The target is a bacterial histidine phosphatase family protein.

Target sequence: MADDQPPSAPVVIYLTRHAEKNSGPDPALSERGLLRARNIATMLRRAGIAHIYATPFRRAHQTAEALALRMSLTVESYDPGAQAAFARHLLALGGNALVVGHTDTLPELISLLGGTPGMPFLETDFDRVYQLVVAADGLVTTTLLASLP

Starting antibody Fv, with its heavy chain (HC) and light chain (LC) each numbered sequentially: VH: EVQLQESGPSLVKPSQTLSLTCSVTGDSITRDKWSWIRKFPGNKLEYMGYIDPFGKPYYHPSLKSRISITRDTSKNQHYLQLSSVTTEDTATYYCANFIGSYWGEGTLVTVSA VL: DIVLTQSPATLSVTPGDSVSLSCRASQSIDISFHWYQQKSHESPRLLIKYISMLASGIPSRFSGSGSGTDFTLSINSVETEDFGMYFCQQTYSSSVTFGGGTKLEIK

In silico complex, binder last:
Amino acid sequence: MADDQPPSAPVVIYLTRHAEKNSGPDPALSERGLLRARNIATMLRRAGIAHIYATPFRRAHQTAEALALRMSLTVESYDPGAQAAFARHLLALGGNALVVGHTDTLPELISLLGGTPGMPFLETDFDRVYQLVVAADGLVTTTLLASLP
Amino acid sequence: EVQLQESGPSLVKPSQTLSLTCSVTGDSITRDKWSWIRKFPGNKLEYMGYIDPFGKPYYHPSLKSRISITRDTSKNQHYLQLSSVTTEDTATYYCANFIGSYWGEGTLVTVSA
Amino acid sequence: DIVLTQSPATLSVTPGDSVSLSCRASQSIDISFHWYQQKSHESPRLLIKYISMLASGIPSRFSGSGSGTDFTLSINSVETEDFGMYFCQQTYSSSVTFGGGTKLEIK
């Protein structure tokens, strides 16, 4: 009777914390963090990523950089203070995305996208990769994946 | 652009409930987190609490037993209630968005017998 | 609660000096750290959000840095309009807190 719309392909958004980092202000990734970033690139190489976003911190950009190079994409900065607007942008964008954020900002962003952030991050949690599958009707399915060290 | 304005009484007697309104224009209150902050004599700021885009409030632990932050989305307003006030609650009260890009002008509330 | 300790309490300088204001957190926080200015009879004004991101309309002589527990606001060549109170804030916890403030005053 009333279900007359063909389903659109879902938009899939991947969200992860920056990988392991050195100490100091605005630190780069450590050797371990660079390995994790490469493993994230391997993990997502066939995920159809069309857009890559990171907060304007060195560790966040570097976490996305291996995938960006592999896909011939740029890492675009986003403002962690304007996450409601960013969430609306991601939902309207029309393509799969990787988003790199922080322990203190990702749970809110996941919730704004309609996902389920689950347990709070520990400071040692570097391997969470949230997969949010956003259907055309706005239903969001959250799956928590793990990146390799 | 976005504007905030506090309103309410400037004088409250001890043991009463202080009630303030923040009126927001230029954006929907469902699109940000909205805060109440107060400034005591002596230039000390205290963050009192906020209400999130879903209507859930979060409070400073020292105020948790006395504070209520609510909203009315049809009026685009959010509200502060602070019960059982004492003279130590005398302060200038501000409303703001969460990462304080926008602030009201503030309203001085004196608690005096 | 996360306690933010600002130092010094008062900083007396001459216009043209470059200064640094310090804020130390009682526990490590990630990026949810902000700086505000408040002049007499005015509402607070956001200067720096997320450690180092300059807020809209703020002059480039202001900058922020830090990580973990130690954060700094720097003002390169203080101007007369910069005198007033400065507050740090953390929003890492849902129990948001401000520091005790630093008064920047003319020498």

All structures and binding effects described here are predicted by computation, not measured.

## LC D30W

Does LC D30W favour or disfavour binding to the target? It is predicted to disfavour binding strongly against the reference, meaning the best design so far, here the starting antibody.

In CDR-L1, LC Asp30 forms a salt bridge with target Arg59 and a hydrogen bond to target Thr103. Tryptophan removes the charge and adds a bulky ring, probably a poor match for this polar site. The mutant cannot be placed reliably, so its contacts are unknown.

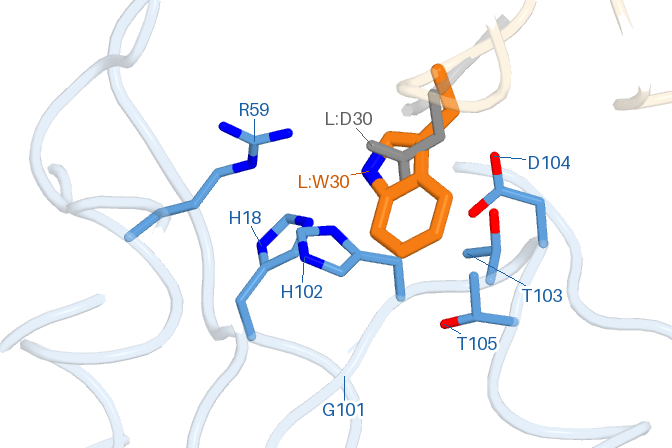
LC D30W is laid onto the earlier pose near target Arg59, Thr103 and Asp104, with the old side chain gray, the new one orange and target residues blue. Throughout, dashed lines are the polar contacts of just the one model drawn; the text follows the consensus of the predictions, so the two can differ.

## HC F54I

Which direction does binding move with HC F54I? Nowhere; the prediction stays about flat.

HC Phe54, in CDR-H2, only grazes target Ser111, and isoleucine makes no consistent contact. There seems to be little to lose, and the reference keeps phenylalanine.

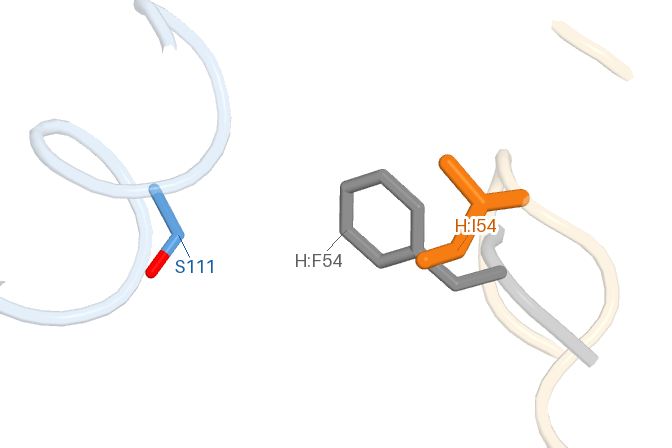
HC F54I is shown beside target Ser111.

## LC D30E

How should the LC D30E mutant rank in binding the target? Above the reference, by prediction, so the mutation is carried forward.

Glutamate keeps the negative charge and reaches one carbon further. It trades aspartate's bonds to target Arg59 and Thr103 for a salt bridge with Arg17, a hydrogen bond to His18 and packing against His102. The longer reach apparently finds better partners, even with the target's acidic Asp104 and Glu123 nearby.

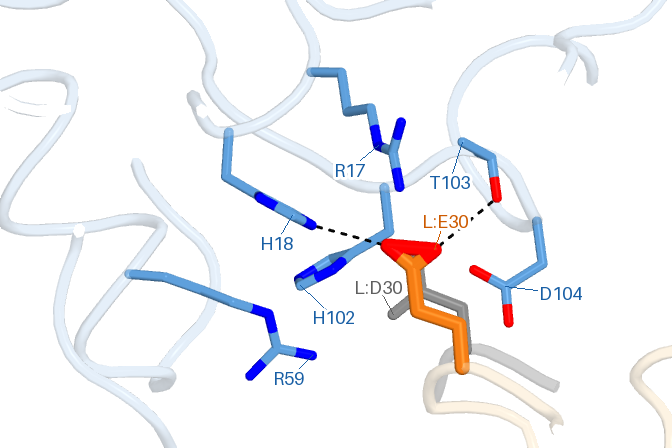
LC D30E is shown among target Arg17, His18, Arg59 and His102.

## LC S32N

Is binding lost with LC S32N? Yes, predicted binding declines sharply.

LC Ser32, in CDR-L1, hydrogen-bonds to target Asp104 through both backbone and side chain. Asparagine is also polar but may be too large for this close arrangement. No dependable pose emerges for the mutant to confirm that.

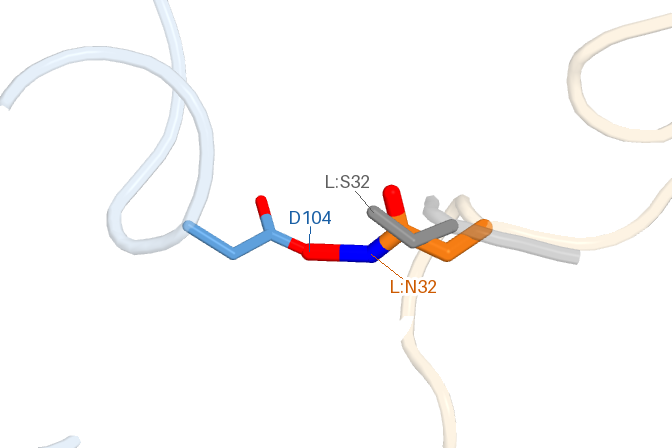
LC S32N is shown beside target Asp104.

## LC S52F

Does LC S52F cost us anything in binding? No, it gains predicted binding, and this mutant becomes the reference.

LC Ser52, in CDR-L2, hardly reaches target Phe57, whereas phenylalanine rests against both Pro56 and Phe57. Their rings offer a nonpolar surface, and covering it with another ring plausibly explains the gain.

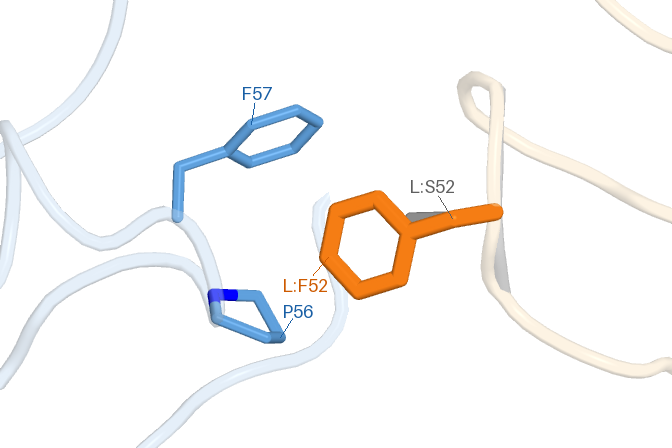
LC S52F is shown with target Pro56 and Phe57.

## LC F52R

Could you tell me whether LC F52R improves affinity for the target? No, computed affinity drops.

Arginine still touches target Phe57, and adds a salt bridge with Asp26 and a hydrogen bond to the Pro56 backbone. However, it gives up the packing on Pro56. Polar groups must shed water to pair up, so the new bonds may not repay the lost nonpolar contact. LC Phe52 stays.

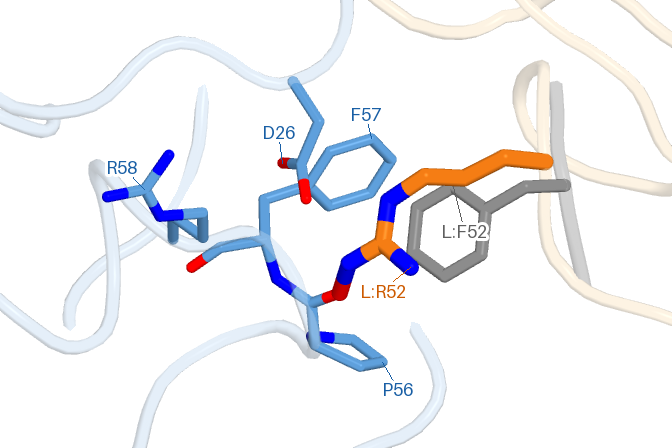
LC F52R is shown with target Asp26, Pro56 and Phe57.

## LC Y50S

Is LC Y50S favourable or unfavourable for binding? It is predicted to be highly unfavourable.

LC Tyr50, in CDR-L2, lies against target Phe57, Pro80 and Gly81 and hydrogen-bonds to the Pro80 backbone. Serine retains only the Phe57 contact, its hydroxyl presumably too short in reach to replace tyrosine's. A new hydrogen bond from LC Glu30 to target Thr103 does not make up the difference.

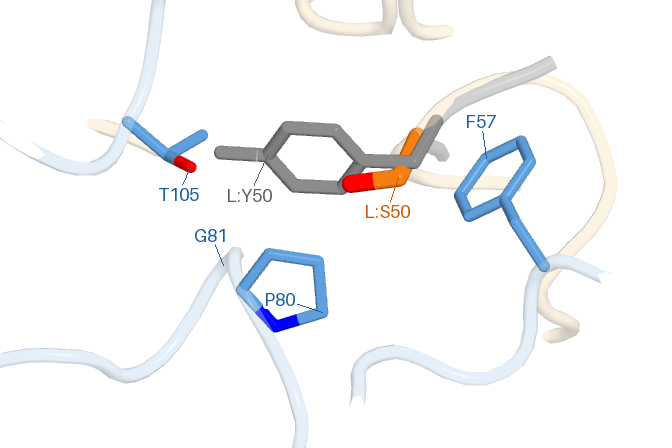
LC Y50S is shown with target Phe57, Pro80 and Gly81.

## HC P53Y

Which way does binding move with HC P53Y? Upward in the model, and the mutation joins the reference.

HC Pro53, in CDR-H2, contacts only target Leu112. Tyrosine keeps that contact and extends to Ala84 and Glu108. Its broad ring likely covers helical surface that the compact proline leaves open.

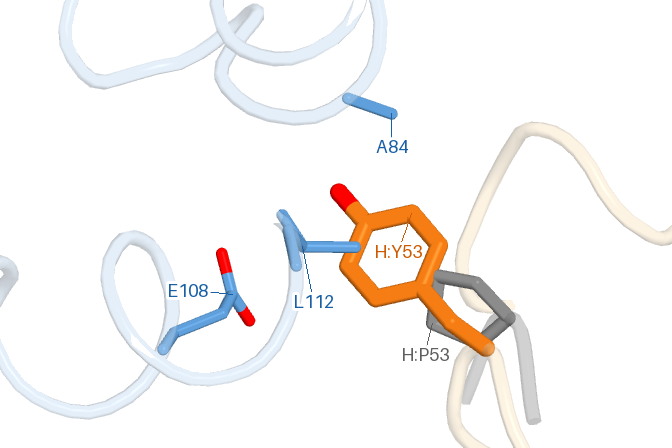
HC P53Y is shown with target Ala84, Glu108 and Leu112.

## LC I31R

Where should the LC I31R mutant rank against the reference? Far below it in predicted binding.

LC Ile31, in CDR-L1, nestles among target Phe57, Pro80, His102 and Thr105, while its backbone hydrogen-bonds to Asp104. Arginine keeps only Phe57 of these and forms a salt bridge with target Asp26. The pose shifts, and LC Glu30 loses its salt bridge with target Arg17. A long, charged side chain seems unable to take isoleucine's place without unsettling its neighbours.

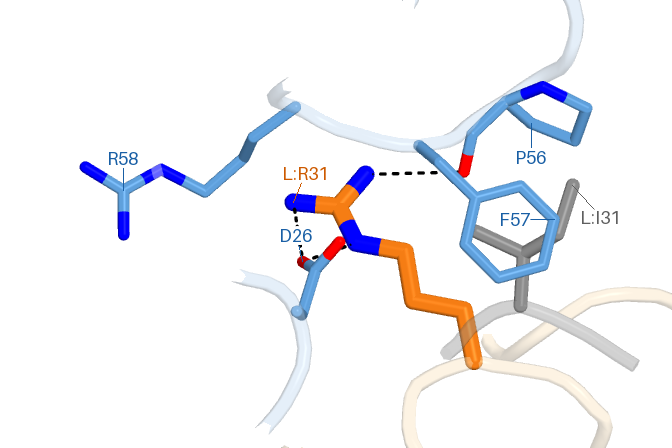
LC I31R is shown near target Asp26 and Phe57, with the old binder laid onto the new pose.

## LC S28Y

Is any binding lost with LC S28Y? No, it is predicted to be roughly preserved.

LC Ser28, in CDR-L1, just brushes target Glu123, and tyrosine packs against it. Nearby, LC Glu30 gains contacts with target His102 and Thr103 but stops packing on Asp104. The added contacts bring no clear benefit, so the reference keeps serine.

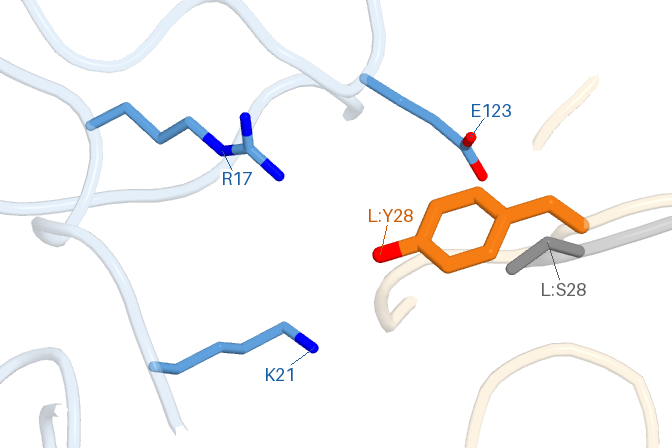
LC S28Y is shown with target Arg17, Lys21 and Glu123.

## HC Y53H

Does HC Y53H cost us any binding? No real cost is expected; binding holds.

Histidine's smaller ring still meets target Glu108 and Leu112 but misses Ala84, which suggests that the Ala84 contact is dispensable. With no clear gain, tyrosine remains in the reference.

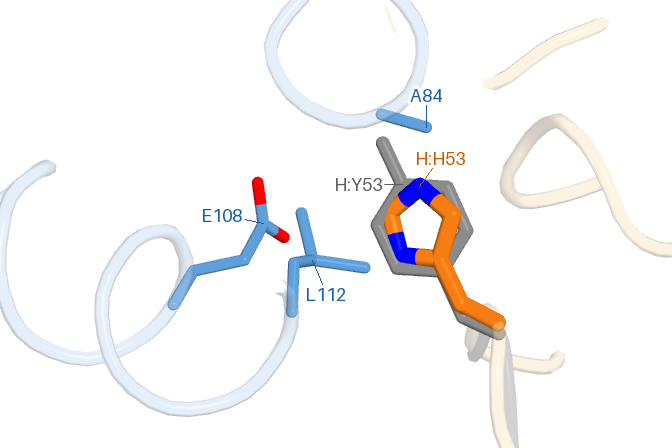
HC Y53H is shown with target Ala84, Glu108 and Leu112.

## LC Y92S

Would you say that LC Y92S improves affinity? No, modelled affinity is about steady.

LC Tyr92, in CDR-L3, leans on target Asp104, which serine scarcely reaches. LC Glu30 again exchanges its packing on Asp104 for contacts with target His102 and Thr103. Either the ring contributes little or this adjustment offsets its loss. The reference is unchanged.

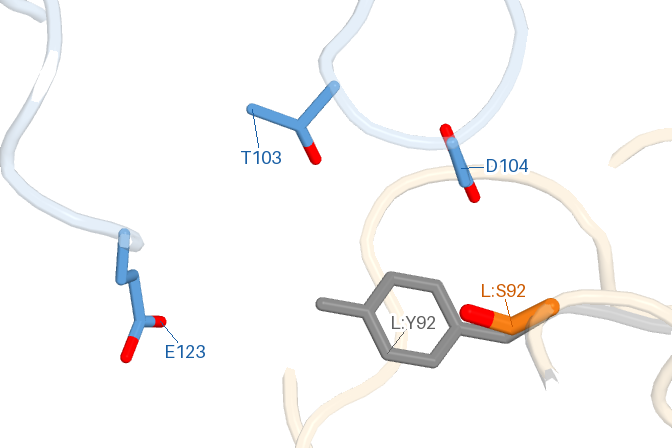
LC Y92S is shown with target Thr103, Asp104 and Glu123.

## HC Y53R

Does HC Y53R favour or disfavour binding? It disfavours binding, according to the prediction, and is set aside.

Arginine forms a salt bridge with target Glu108 and still touches Leu112, but loses Ala84, while HC Phe54 loses its packing on target Ser111. Histidine gives up Ala84 without penalty, so likelier causes are the missing aromatic ring or the disturbed neighbour. HC Lys33 already pairs with target Glu108, so another positive charge may add little.

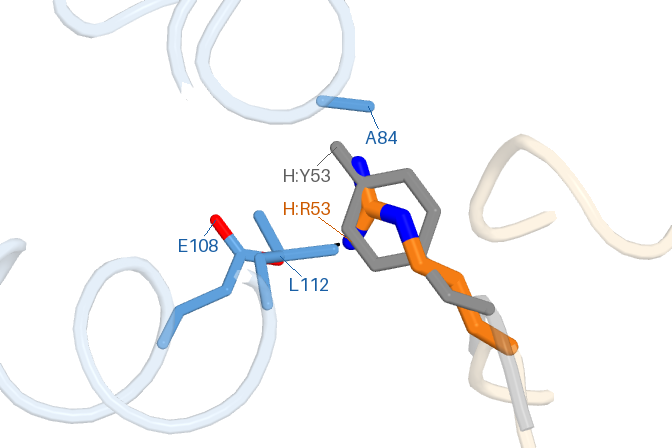
HC Y53R is shown with target Ala84, Glu108 and Leu112.

## HC Y53F

In which direction does HC Y53F move binding? Neither; computed binding stays about level.

Phenylalanine reproduces tyrosine's packing on target Ala84, Glu108 and Leu112. The hydroxyl thus appears unnecessary, and the ring is probably what matters. The reference retains tyrosine.

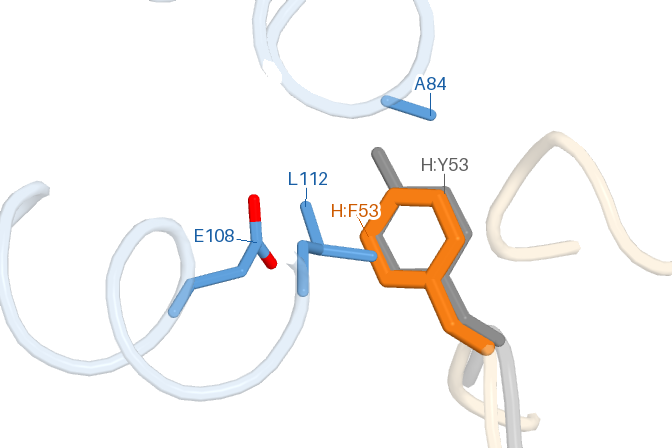
HC Y53F is shown with target Ala84, Glu108 and Leu112.

## LC I31Y

How should the LC I31Y mutant be ranked for binding? Far below the reference, by prediction.

Tyrosine keeps isoleucine's contacts with target Phe57 and His102 and hydrogen-bonds to Asp104, but loses Pro80 and Thr105. LC Ser32 loses its backbone hydrogen bond to target Asp104, and the hydrogen bond from LC Tyr50 moves from target Pro80 to Gly81. Extra packing by LC Phe52 and LC Met53 does not compensate. Like arginine, tyrosine seems too large for this site.

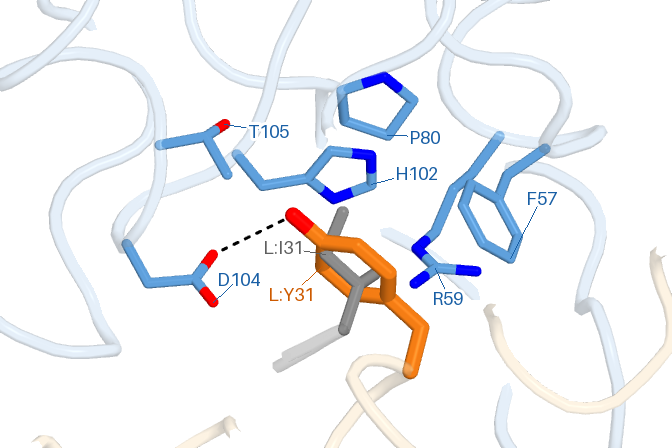
LC I31Y is shown among target Phe57, Pro80, His102, Asp104 and Thr105.

## What the target wants

The best design combines LC D30E + LC S52F + HC P53Y. It is predicted to bind far better than the starting antibody, and its interface is modelled with confidence.

Final sequence: VH: EVQLQESGPSLVKPSQTLSLTCSVTGDSITRDKWSWIRKFPGNKLEYMGYIDYFGKPYYHPSLKSRISITRDTSKNQHYLQLSSVTTEDTATYYCANFIGSYWGEGTLVTVSA VL: DIVLTQSPATLSVTPGDSVSLSCRASQSIEISFHWYQQKSHESPRLLIKYIFMLASGIPSRFSGSGSGTDFTLSINSVETEDFGMYFCQQTYSSSVTFGGGTKLEIK

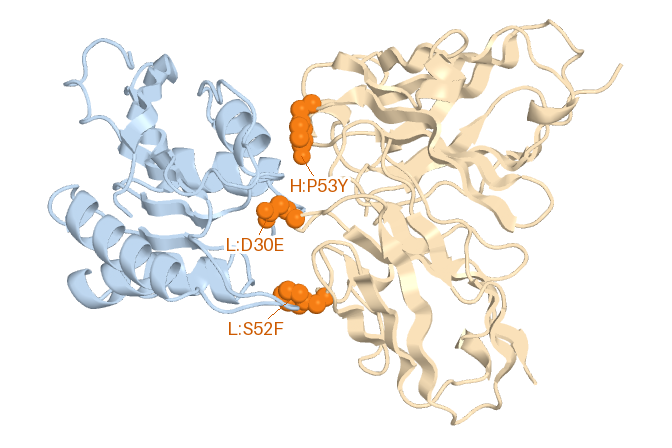
The whole final complex is shown with the target pale blue, the binder pale orange and the side chains changed by LC D30E + LC S52F + HC P53Y as orange spheres.

The predictions favour an interface carried mainly by CDR-L1 and CDR-L2. In CDR-L1, they prefer glutamate at LC 30 to reach target Arg17 and His18, a compact hydrophobic isoleucine at LC 31, and a small serine at LC 32 to bond with target Asp104. In CDR-L2, they prefer tyrosine at LC 50 and phenylalanine at LC 52 against the target's Pro56, Phe57 and Pro80 surface. At HC 53, they favour an aromatic ring against target Glu108 and Leu112, with tyrosine, phenylalanine and histidine serving about equally. LC 28, LC 92 and HC 54 each tolerate the one mutation tried.

The predictions argue against tryptophan at LC 30, enlarging LC 31 or LC 32, and removing the ring at LC 50. They also discourage arginine at LC 31, LC 52 and HC 53, where it gains a salt bridge each time yet lowers predicted binding.